The binder in this study, a nanobody, covers a surface of the flagellar protein FlbD from Bacillota that is built largely of strands and adjoining loops. Lysine and arginine side chains lie there among hydrophobic ones.

Target sequence: MIQLTRINGKAFTLNALLIEQVEALPDTTISLTTGKKIIVKDTEYEVTKKTRAFYKEIGLFASNMTEKGAQDV

Starting nanobody: EVQLVESGGGVVQPGRSLRLSCAASGFTLSDYSNHWVRQAPGKGLEWIGNIDQDGNTEYNPSLKSLVTISRDDSTNTLYLQMNSLRAEDTAIYYCAREDVDYDEFFGTYVYSYSWGKGTLVTVSS

Predicted structure:
């Protein structure tokens, strides 16, 4: 889960596994795997940084994608 | 079908007031939190405020003294009253319905929006 900021300035939490695409238009638009699009005040860089940190924390990034994912399937 | 149609935009002189309307169809406004948002040329979205299901309003602190949001449930219409308009208030004004979905797998809420097409307000002499 990552904490982001809504267009009204209030914080919310998002399941970063739902993120399919992040674009600056110029506000950051996050396309979710559910087909929904959300707009956040966080920059594209901030969203990407938080998402990378989340993937690293749960072990999805790098070693889990190459070693654990293959072994656990 | 969910539709939001903004109206009331146009060219207005600085210092004047303007009321924008947002006619909703396919849903009841009072079942949702509904927002006004604007986008000045070449800029990002600026949140103006919202009115929630109970009729409570919140405003962008920088605009609070200049704007009022209201809802007429009998006509299913959302309003934005703007006072003391300035050149920097030139923008496309959108109304947006907030959709809140529950992700049962992760136990979290997802906030998404259905947008109108917008109405242009030009503040010019």
């Amino acid at each position: 889960m990552i904490q982001l900021t809504r267009i009204n300035g209030k914080a919310f939490t998002l399941n970063a596994l739902l993120i399919e695409q992040v674009e600056a238009l110029p506000d950051t638009t996050i396309s979710l795997t559910t087909g929904k699009k959300i707009i956040v005040k966080d920059t594209e860089y901030e969203v990407t940084k938080k998402t990378r940190a989340f993937y690293k924390e749960i072990g999805l990034f790098a070693s889990n994608m190459t070693e654990k994912g293959a072994q656990d399937v | 079908e969910v539709q939001l149609v903004e109206s009331g935009g146009g060219v207005v002189q600085p210092g004047r007031s303007l009321r924008l309307s947002c006619a909703a169809s396919g849903f009841t406004l009072s079942d949702y939190s509904n927002h006004w948002v604007r986008q000045a040329p070449g800029k990002g979205l600026e949140w103006i405020g919202n009115i929630d299901q109970d009729g409570n309003t919140e405003y962008n602190p920088s605009l609070k003294s200049l704007v009022t949001i209201s809802r007429d449930d009998s006509t299913n219409t959302l309003y934005l009253q703007m006072n003391s308009l300035r050149a920097e208030d030139t923008a496309i004004y959108y109304c947006a319905r907030e959709d809140v979905d529950y992700d049962e797998f992760f136990g979290t809420y997802v906030y998404s929006y259905s947008w109108g097409k917008g109405t242009l307000v030009t503040v010019s002499s």

All structures and effects on binding described here come from computer models, with none measured. Numbering runs sequentially along each chain, without an antibody scheme. Each design alters the incumbent, the best nanobody so far.

## Serine at 101

Binder D101, in the CDR3 loop, lies against target K36 and forms a salt bridge with it. What does D101→S do?

Predicted affinity is lower, and the model finds no reliable pose. Serine is uncharged and short, so it probably gives up the bridge without offering K36 much in return.

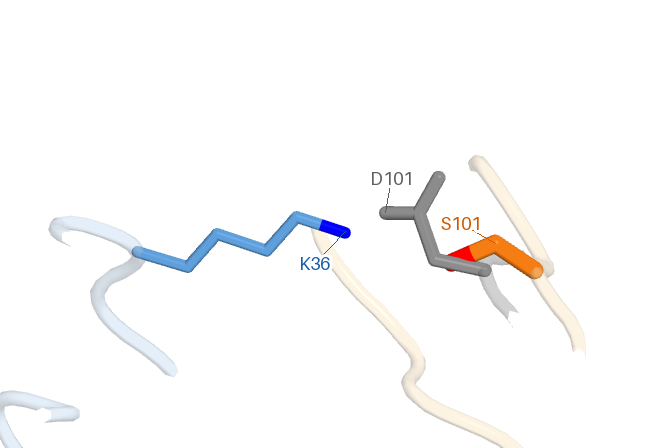
D101→S beside target K36, with the old side chain gray, the new one orange and the target blue. Here and below, any dashes link polar atoms that lie close in one sampled model; the text follows the consensus of the predictions, so the two can differ.

## Arginine at 98

Binder E98, also in CDR3, forms a salt bridge with target R6. How does E98→R fare?

Computed binding goes down, and the complex cannot be placed with confidence. The change likely turns an attraction into repulsion between two arginines.

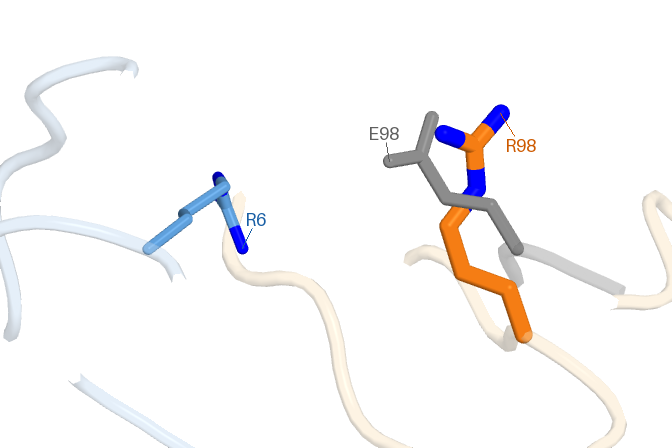
E98→R beside target R6.

## Tryptophan at 111

Binder Y111 rests against target R6 and F12. What happens when Y111→W enlarges this CDR3 ring?

The design has lower predicted affinity. No dependable structure emerges, but the double ring may be too bulky for the space.

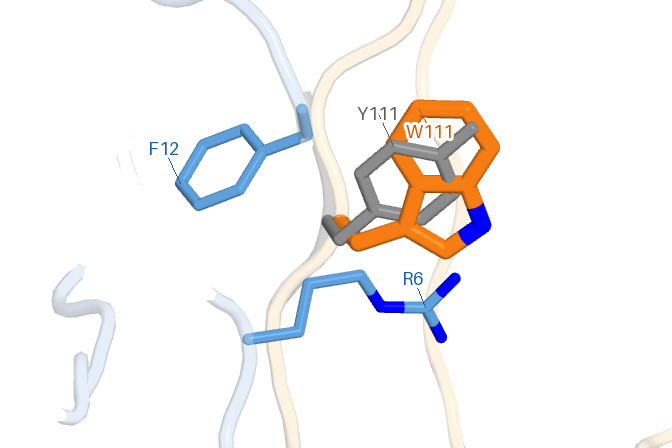
Y111→W with target R6 and F12.

## Changes in CDR2 and CDR3

What follows from E58→Y + Y111→W + S112→V? Binder E58, in CDR2, pairs with the charge of target K10, while Y111 touches target R6 and F12, and S112 touches target K36.

Computed binding falls, so the starting design remains the incumbent. The pose is uncertain. Tryptophan is already unfavorable alone, and removing a salt bridge may hurt too, but the contributions cannot be separated.

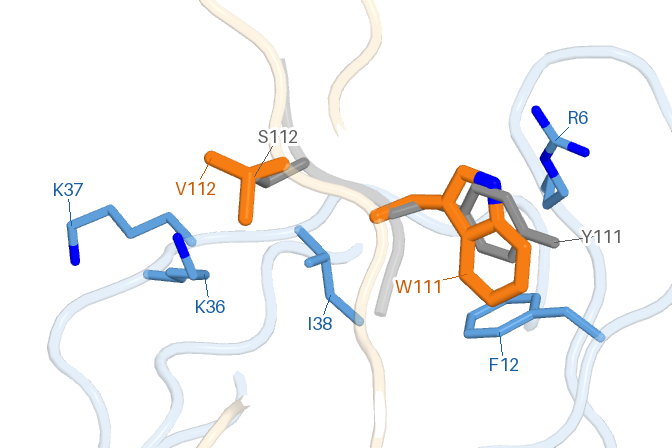
Y111→W + S112→V on the earlier pose, with target R6, F12 and K36.

## Changes at 101, 103 and 111

Binder D101 bridges to target K36, D103 only grazes target N15 and L18, and Y111 meets target R6 and F12. How does D101→T + D103→Y + Y111→F compare?

Predicted affinity is much higher, and this design becomes the incumbent. T101 still touches target K36, without the salt bridge, and F111 keeps the old ring's partners. Y103 lies against target T34 and hydrogen bonds to it.

Nearby, the backbone of binder F106 gains a hydrogen bond to target N15. Binder T108 leaves target M1, touches N15 and hydrogen bonds to the backbone of T13. CDR3 seems to sit better as a whole, though no single change can take the credit.

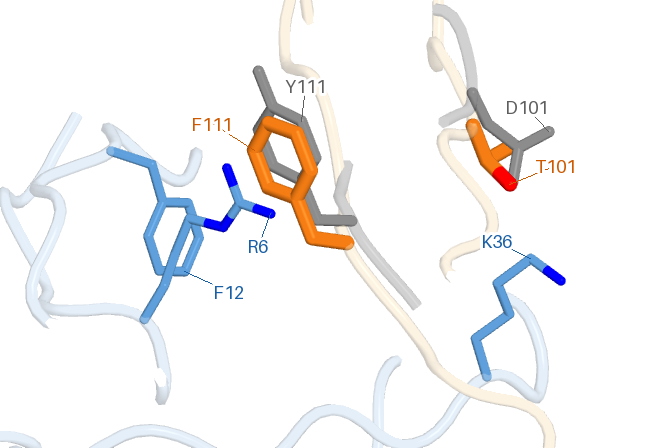
D101→T + Y111→F with target R6, F12 and K36.

## Changes at 105 to 107

What does F105→D + F106→P + G107→A do to the middle of CDR3? Binder F105 has no consistent partner, and G107 brushes target M1. Binder F106 covers target N15 and L18, with its backbone bonded to N15.

Computed binding goes down. P106 touches target N15 but loses L18 and the hydrogen bond, and binder T108 also leaves N15. D105 and A107 only skim the target. Proline, which lacks both a backbone NH and an aromatic ring, is a plausible cause, though it is not tested alone.

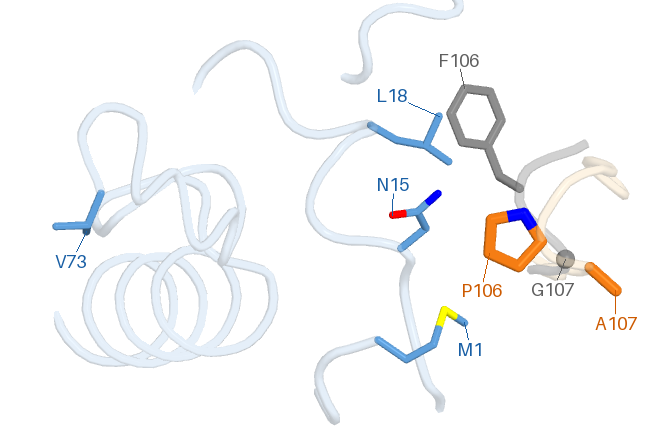
F106→P + G107→A near target M1, N15 and L18.

## Threonine at 112

In the incumbent, binder S112 makes only glancing contact with target K36, K37 and I38. What comes of S112→T?

Predicted affinity is higher, and the change is carried forward. T112 now rests against target K36. Its extra methyl group probably fills a small gap beside the lysine's hydrocarbon stem.

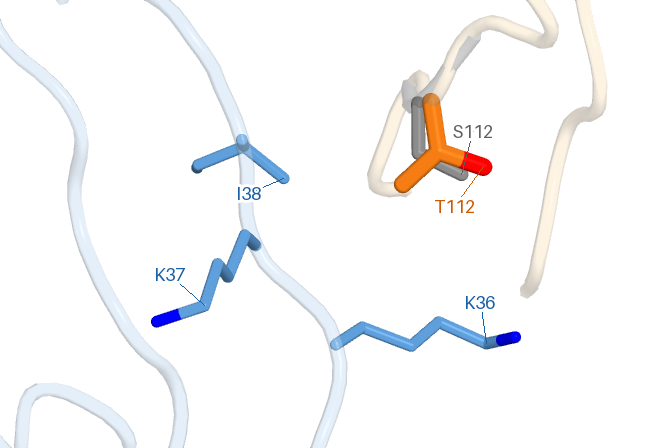
S112→T with target K36, K37 and I38.

## Changes at 103, 108 and 109

Binder Y103 hydrogen bonds to target T34 and leans on T34 and K36. Binder T108 bonds to the target's T13 backbone and touches L14, while Y109 grazes target F12 and T13. How does Y103→N + T108→S + Y109→L turn out?

Computed binding drops sharply, with no trustworthy pose. Asparagine and serine can still form hydrogen bonds, so the missing ring and methyl group may matter, although the changes are confounded.

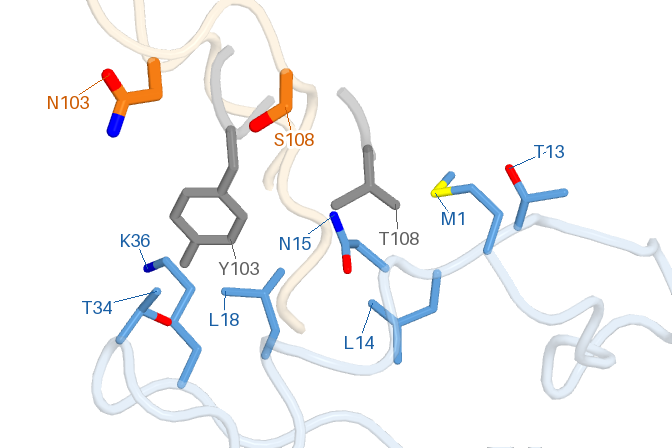
Y103→N + T108→S on the earlier pose, near target T13, L14, T34 and K36.

## Changes at 103, 105 and 112

What is the effect of Y103→D + F105→G + T112→S? Binder Y103 contacts target T34 and K36, F105 has no regular partner, and T112 touches target K36.

Predicted affinity is far lower, and the binding arrangement is unresolved. The design undoes the useful threonine and removes two rings, which probably thins the packing. Glycine may also loosen the loop.

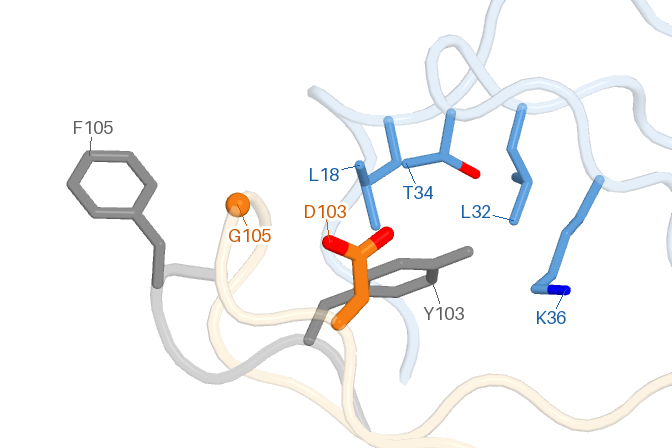
Y103→D + F105→G on the earlier pose, near target L18, L32, T34 and K36.

## Methionine at 108

Binder T108 bonds to the backbone of target T13 and sits against L14. What does the longer side chain of T108→M bring?

Computed binding decreases. Methionine reaches target M1, L14, N15 and L18, and binder Y113 gains a hydrogen bond to target R6. However, the T13 bond disappears, binder F106 loses its bond to target N15, and binder F111 leaves target F12. Wider contact apparently does not make up for the threonine's specific fit.

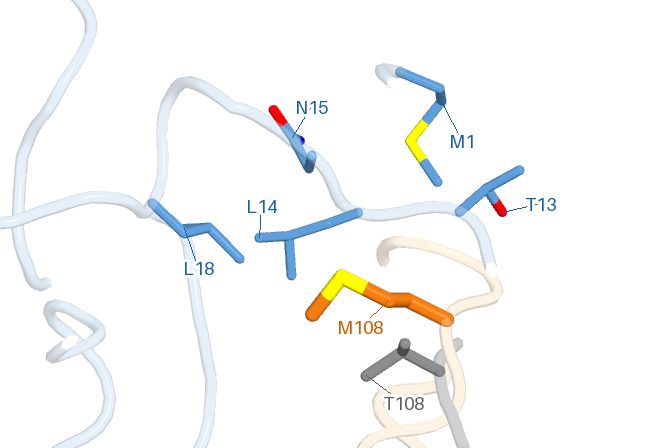
T108→M among target M1, T13, L14, N15 and L18.

## Arginine at 98 in the altered loop

Binder E98 still pairs with target R6. What does E98→R do in the present incumbent?

Predicted affinity is much lower, and no clear pose is found. The direction is the same in both backgrounds, which supports the idea that target R6 repels a positive neighbor.

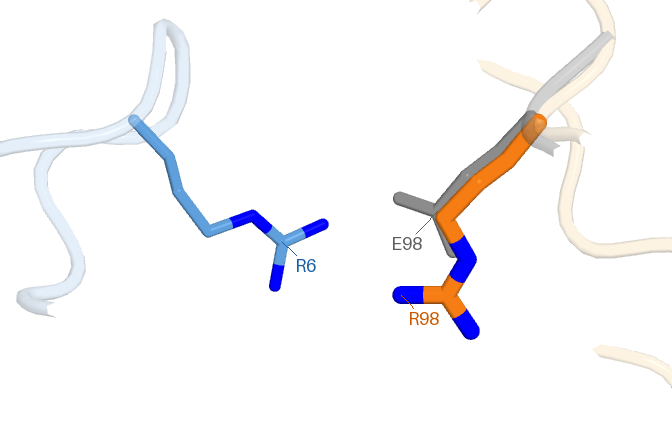
E98→R on the earlier pose, beside target R6.

## Tyrosine at 112

Binder T112 lies against target K36. How does T112→Y affect the interface?

Computed binding goes down steeply. Y112 still touches target K36, but binder T101 and Y103 both lose it, and binder T108 loses target L14. The ring seems to crowd out its neighbors at a spot with room for only a small side chain.

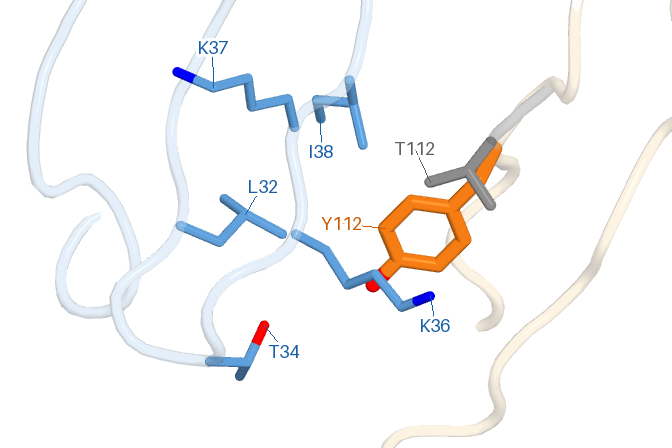
T112→Y with target L32, T34, K36, K37 and I38.

## Arginine at 106

What happens with F106→R, given that binder F106 covers target N15 and L18 and bonds to N15 through its backbone?

The result is far lower predicted affinity, without a reliable structure. A flexible, charged side chain is probably a poor substitute for a flat hydrophobic ring beside a leucine.

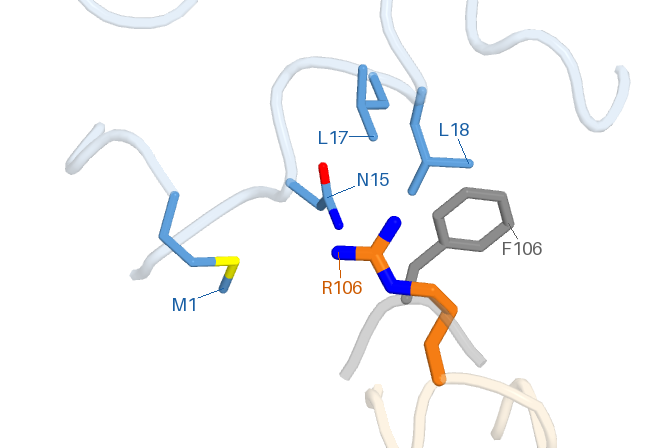
F106→R on the earlier pose, near target M1, N15, L17 and L18.

## Tyrosine at 101

Binder T101 touches target K36. Where does T101→Y leave the design?

Computed binding is about the same, and the incumbent keeps T101. Y101 lies on target K36 and hydrogen bonds to it, and binder Y113 bonds to target R6. Meanwhile, binder Y103 and T112 lose their contact with the lysine, so gains and losses plausibly cancel.

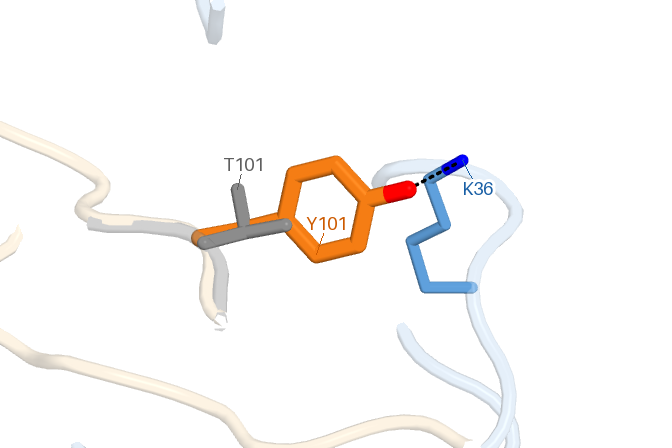
T101→Y beside target K36.

## Changes at 106, 108 and 111

Binder F106 engages target N15 and L18, T108 engages target T13 and L14, and F111 meets target R6 and F12. What does F106→P + T108→G + F111→Y yield?

Predicted affinity is much lower. P106 touches target N15 without the hydrogen bond, G108 has no lasting contact, and Y111 keeps the ring's partners. The contacts point toward losses at 106 and 108, though they do not exclude a cost at 111.

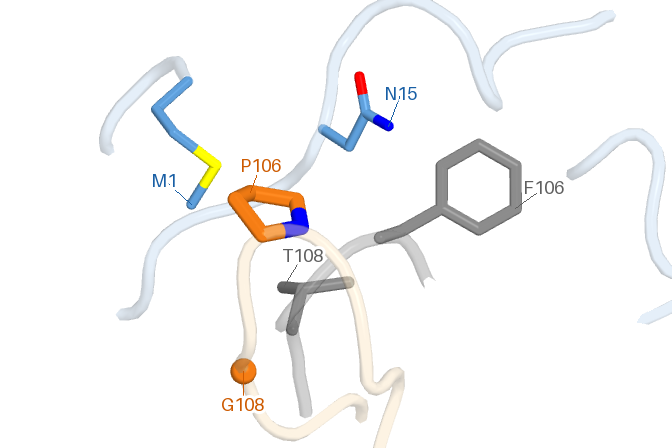
F106→P + T108→G near target M1 and N15, with the old binder laid onto the new pose.

## Changes at 101, 103 and 109

How does T101→D + Y103→F + Y109→N perform? Binder T101 touches target K36, Y103 bonds to target T34 while resting on T34 and K36, and Y109 brushes target F12 and T13.

Computed binding falls a long way, even though D101 restores the salt bridge to target K36 and binder Y113 bonds to target R6. F103 keeps the packing but cannot bond to target T34, and binder F106 loses its bond to target N15. N109 remains at the fringe. The lost hydrogen bonds may outweigh the gains, but no change is isolated.

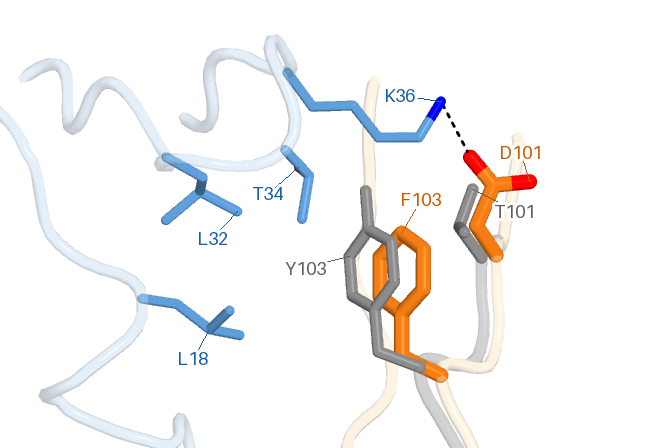
T101→D + Y103→F with target L18, L32, T34 and K36.

## Aspartate at 111

Binder F111 sits against target R6 and F12. What if F111→D places a negative charge there?

Predicted affinity is far lower, and the model settles on no convincing pose. Aspartate could in principle pair with the arginine, but this site appears to need a ring against the arginine's stem and the phenylalanine.

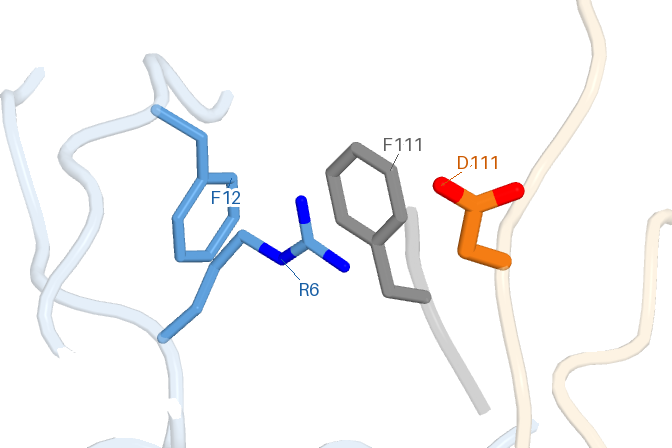
F111→D on the earlier pose, with target R6 and F12.

## Valine at 103

Binder Y103 lies across target T34 and K36 and hydrogen bonds to T34. What does Y103→V do?

Computed binding goes down greatly. V103 touches target L18 instead, while binder F106 loses both target L18 and its bond to N15. Valine probably cannot reach the tyrosine's partners, and it seems to unsettle the neighboring stretch of loop.

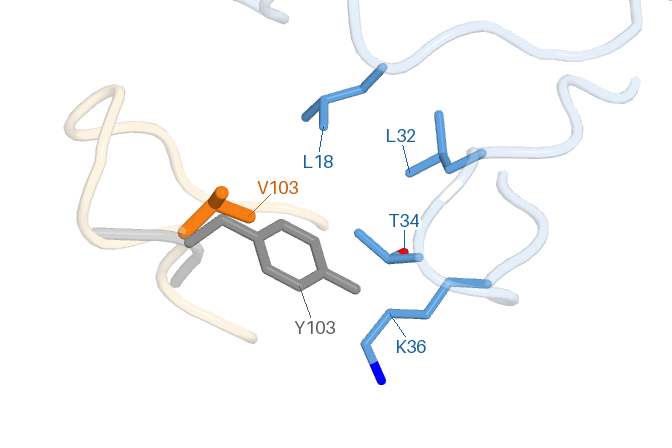
Y103→V with target L18, L32, T34 and K36.

## What this surface asks of a binder

The best design overall carries D101→T + D103→Y + Y111→F + S112→T. Its predicted affinity is much higher than that of the start, and its modelled interface is moderately confident.

Final sequence: EVQLVESGGGVVQPGRSLRLSCAASGFTLSDYSNHWVRQAPGKGLEWIGNIDQDGNTEYNPSLKSLVTISRDDSTNTLYLQMNSLRAEDTAIYYCAREDVTYYEFFGTYVFTYSWGKGTLVTVSS

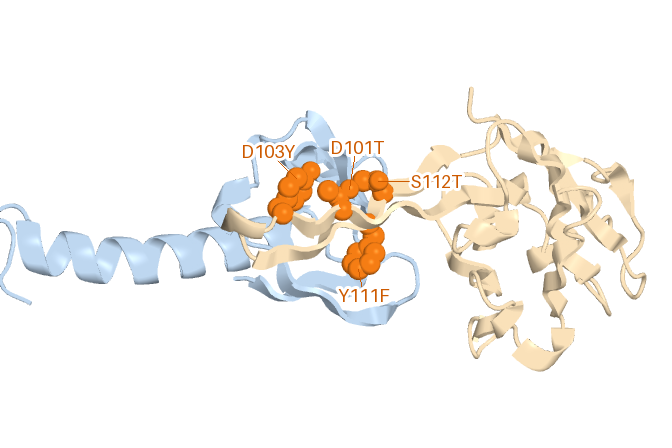
The final complex, with the target pale blue, the binder pale orange and the side chains that differ from the start as orange spheres.

The predictions favor a CDR3 that combines close packing with well-placed hydrogen bonds. That means tyrosine at binder position 103 for target T34 and K36, phenylalanine at 106 for target N15 and L18, and threonine at 108 for target T13 and L14. They also favor glutamate at 98 opposite target R6, a single aromatic ring at 111 against target R6 and F12, and a small, branched threonine at 112 beside target K36. Position 101 accepts threonine or tyrosine and needs no salt bridge in the final loop.

Other binder residues complete the modelled interface, though none is tested alone. Framework L45 meets target D27, I39 and K41, framework W47 meets target I7 and N8, and E58 pairs with target K10. In CDR3, V110 touches target L32 and Y113 touches target I7.

The predictions argue against arginine at 98 or 106, tryptophan or aspartate at 111, a short side chain at 103, and extra bulk at 108 or 112. A new contact is best judged together with what it costs the neighboring residues.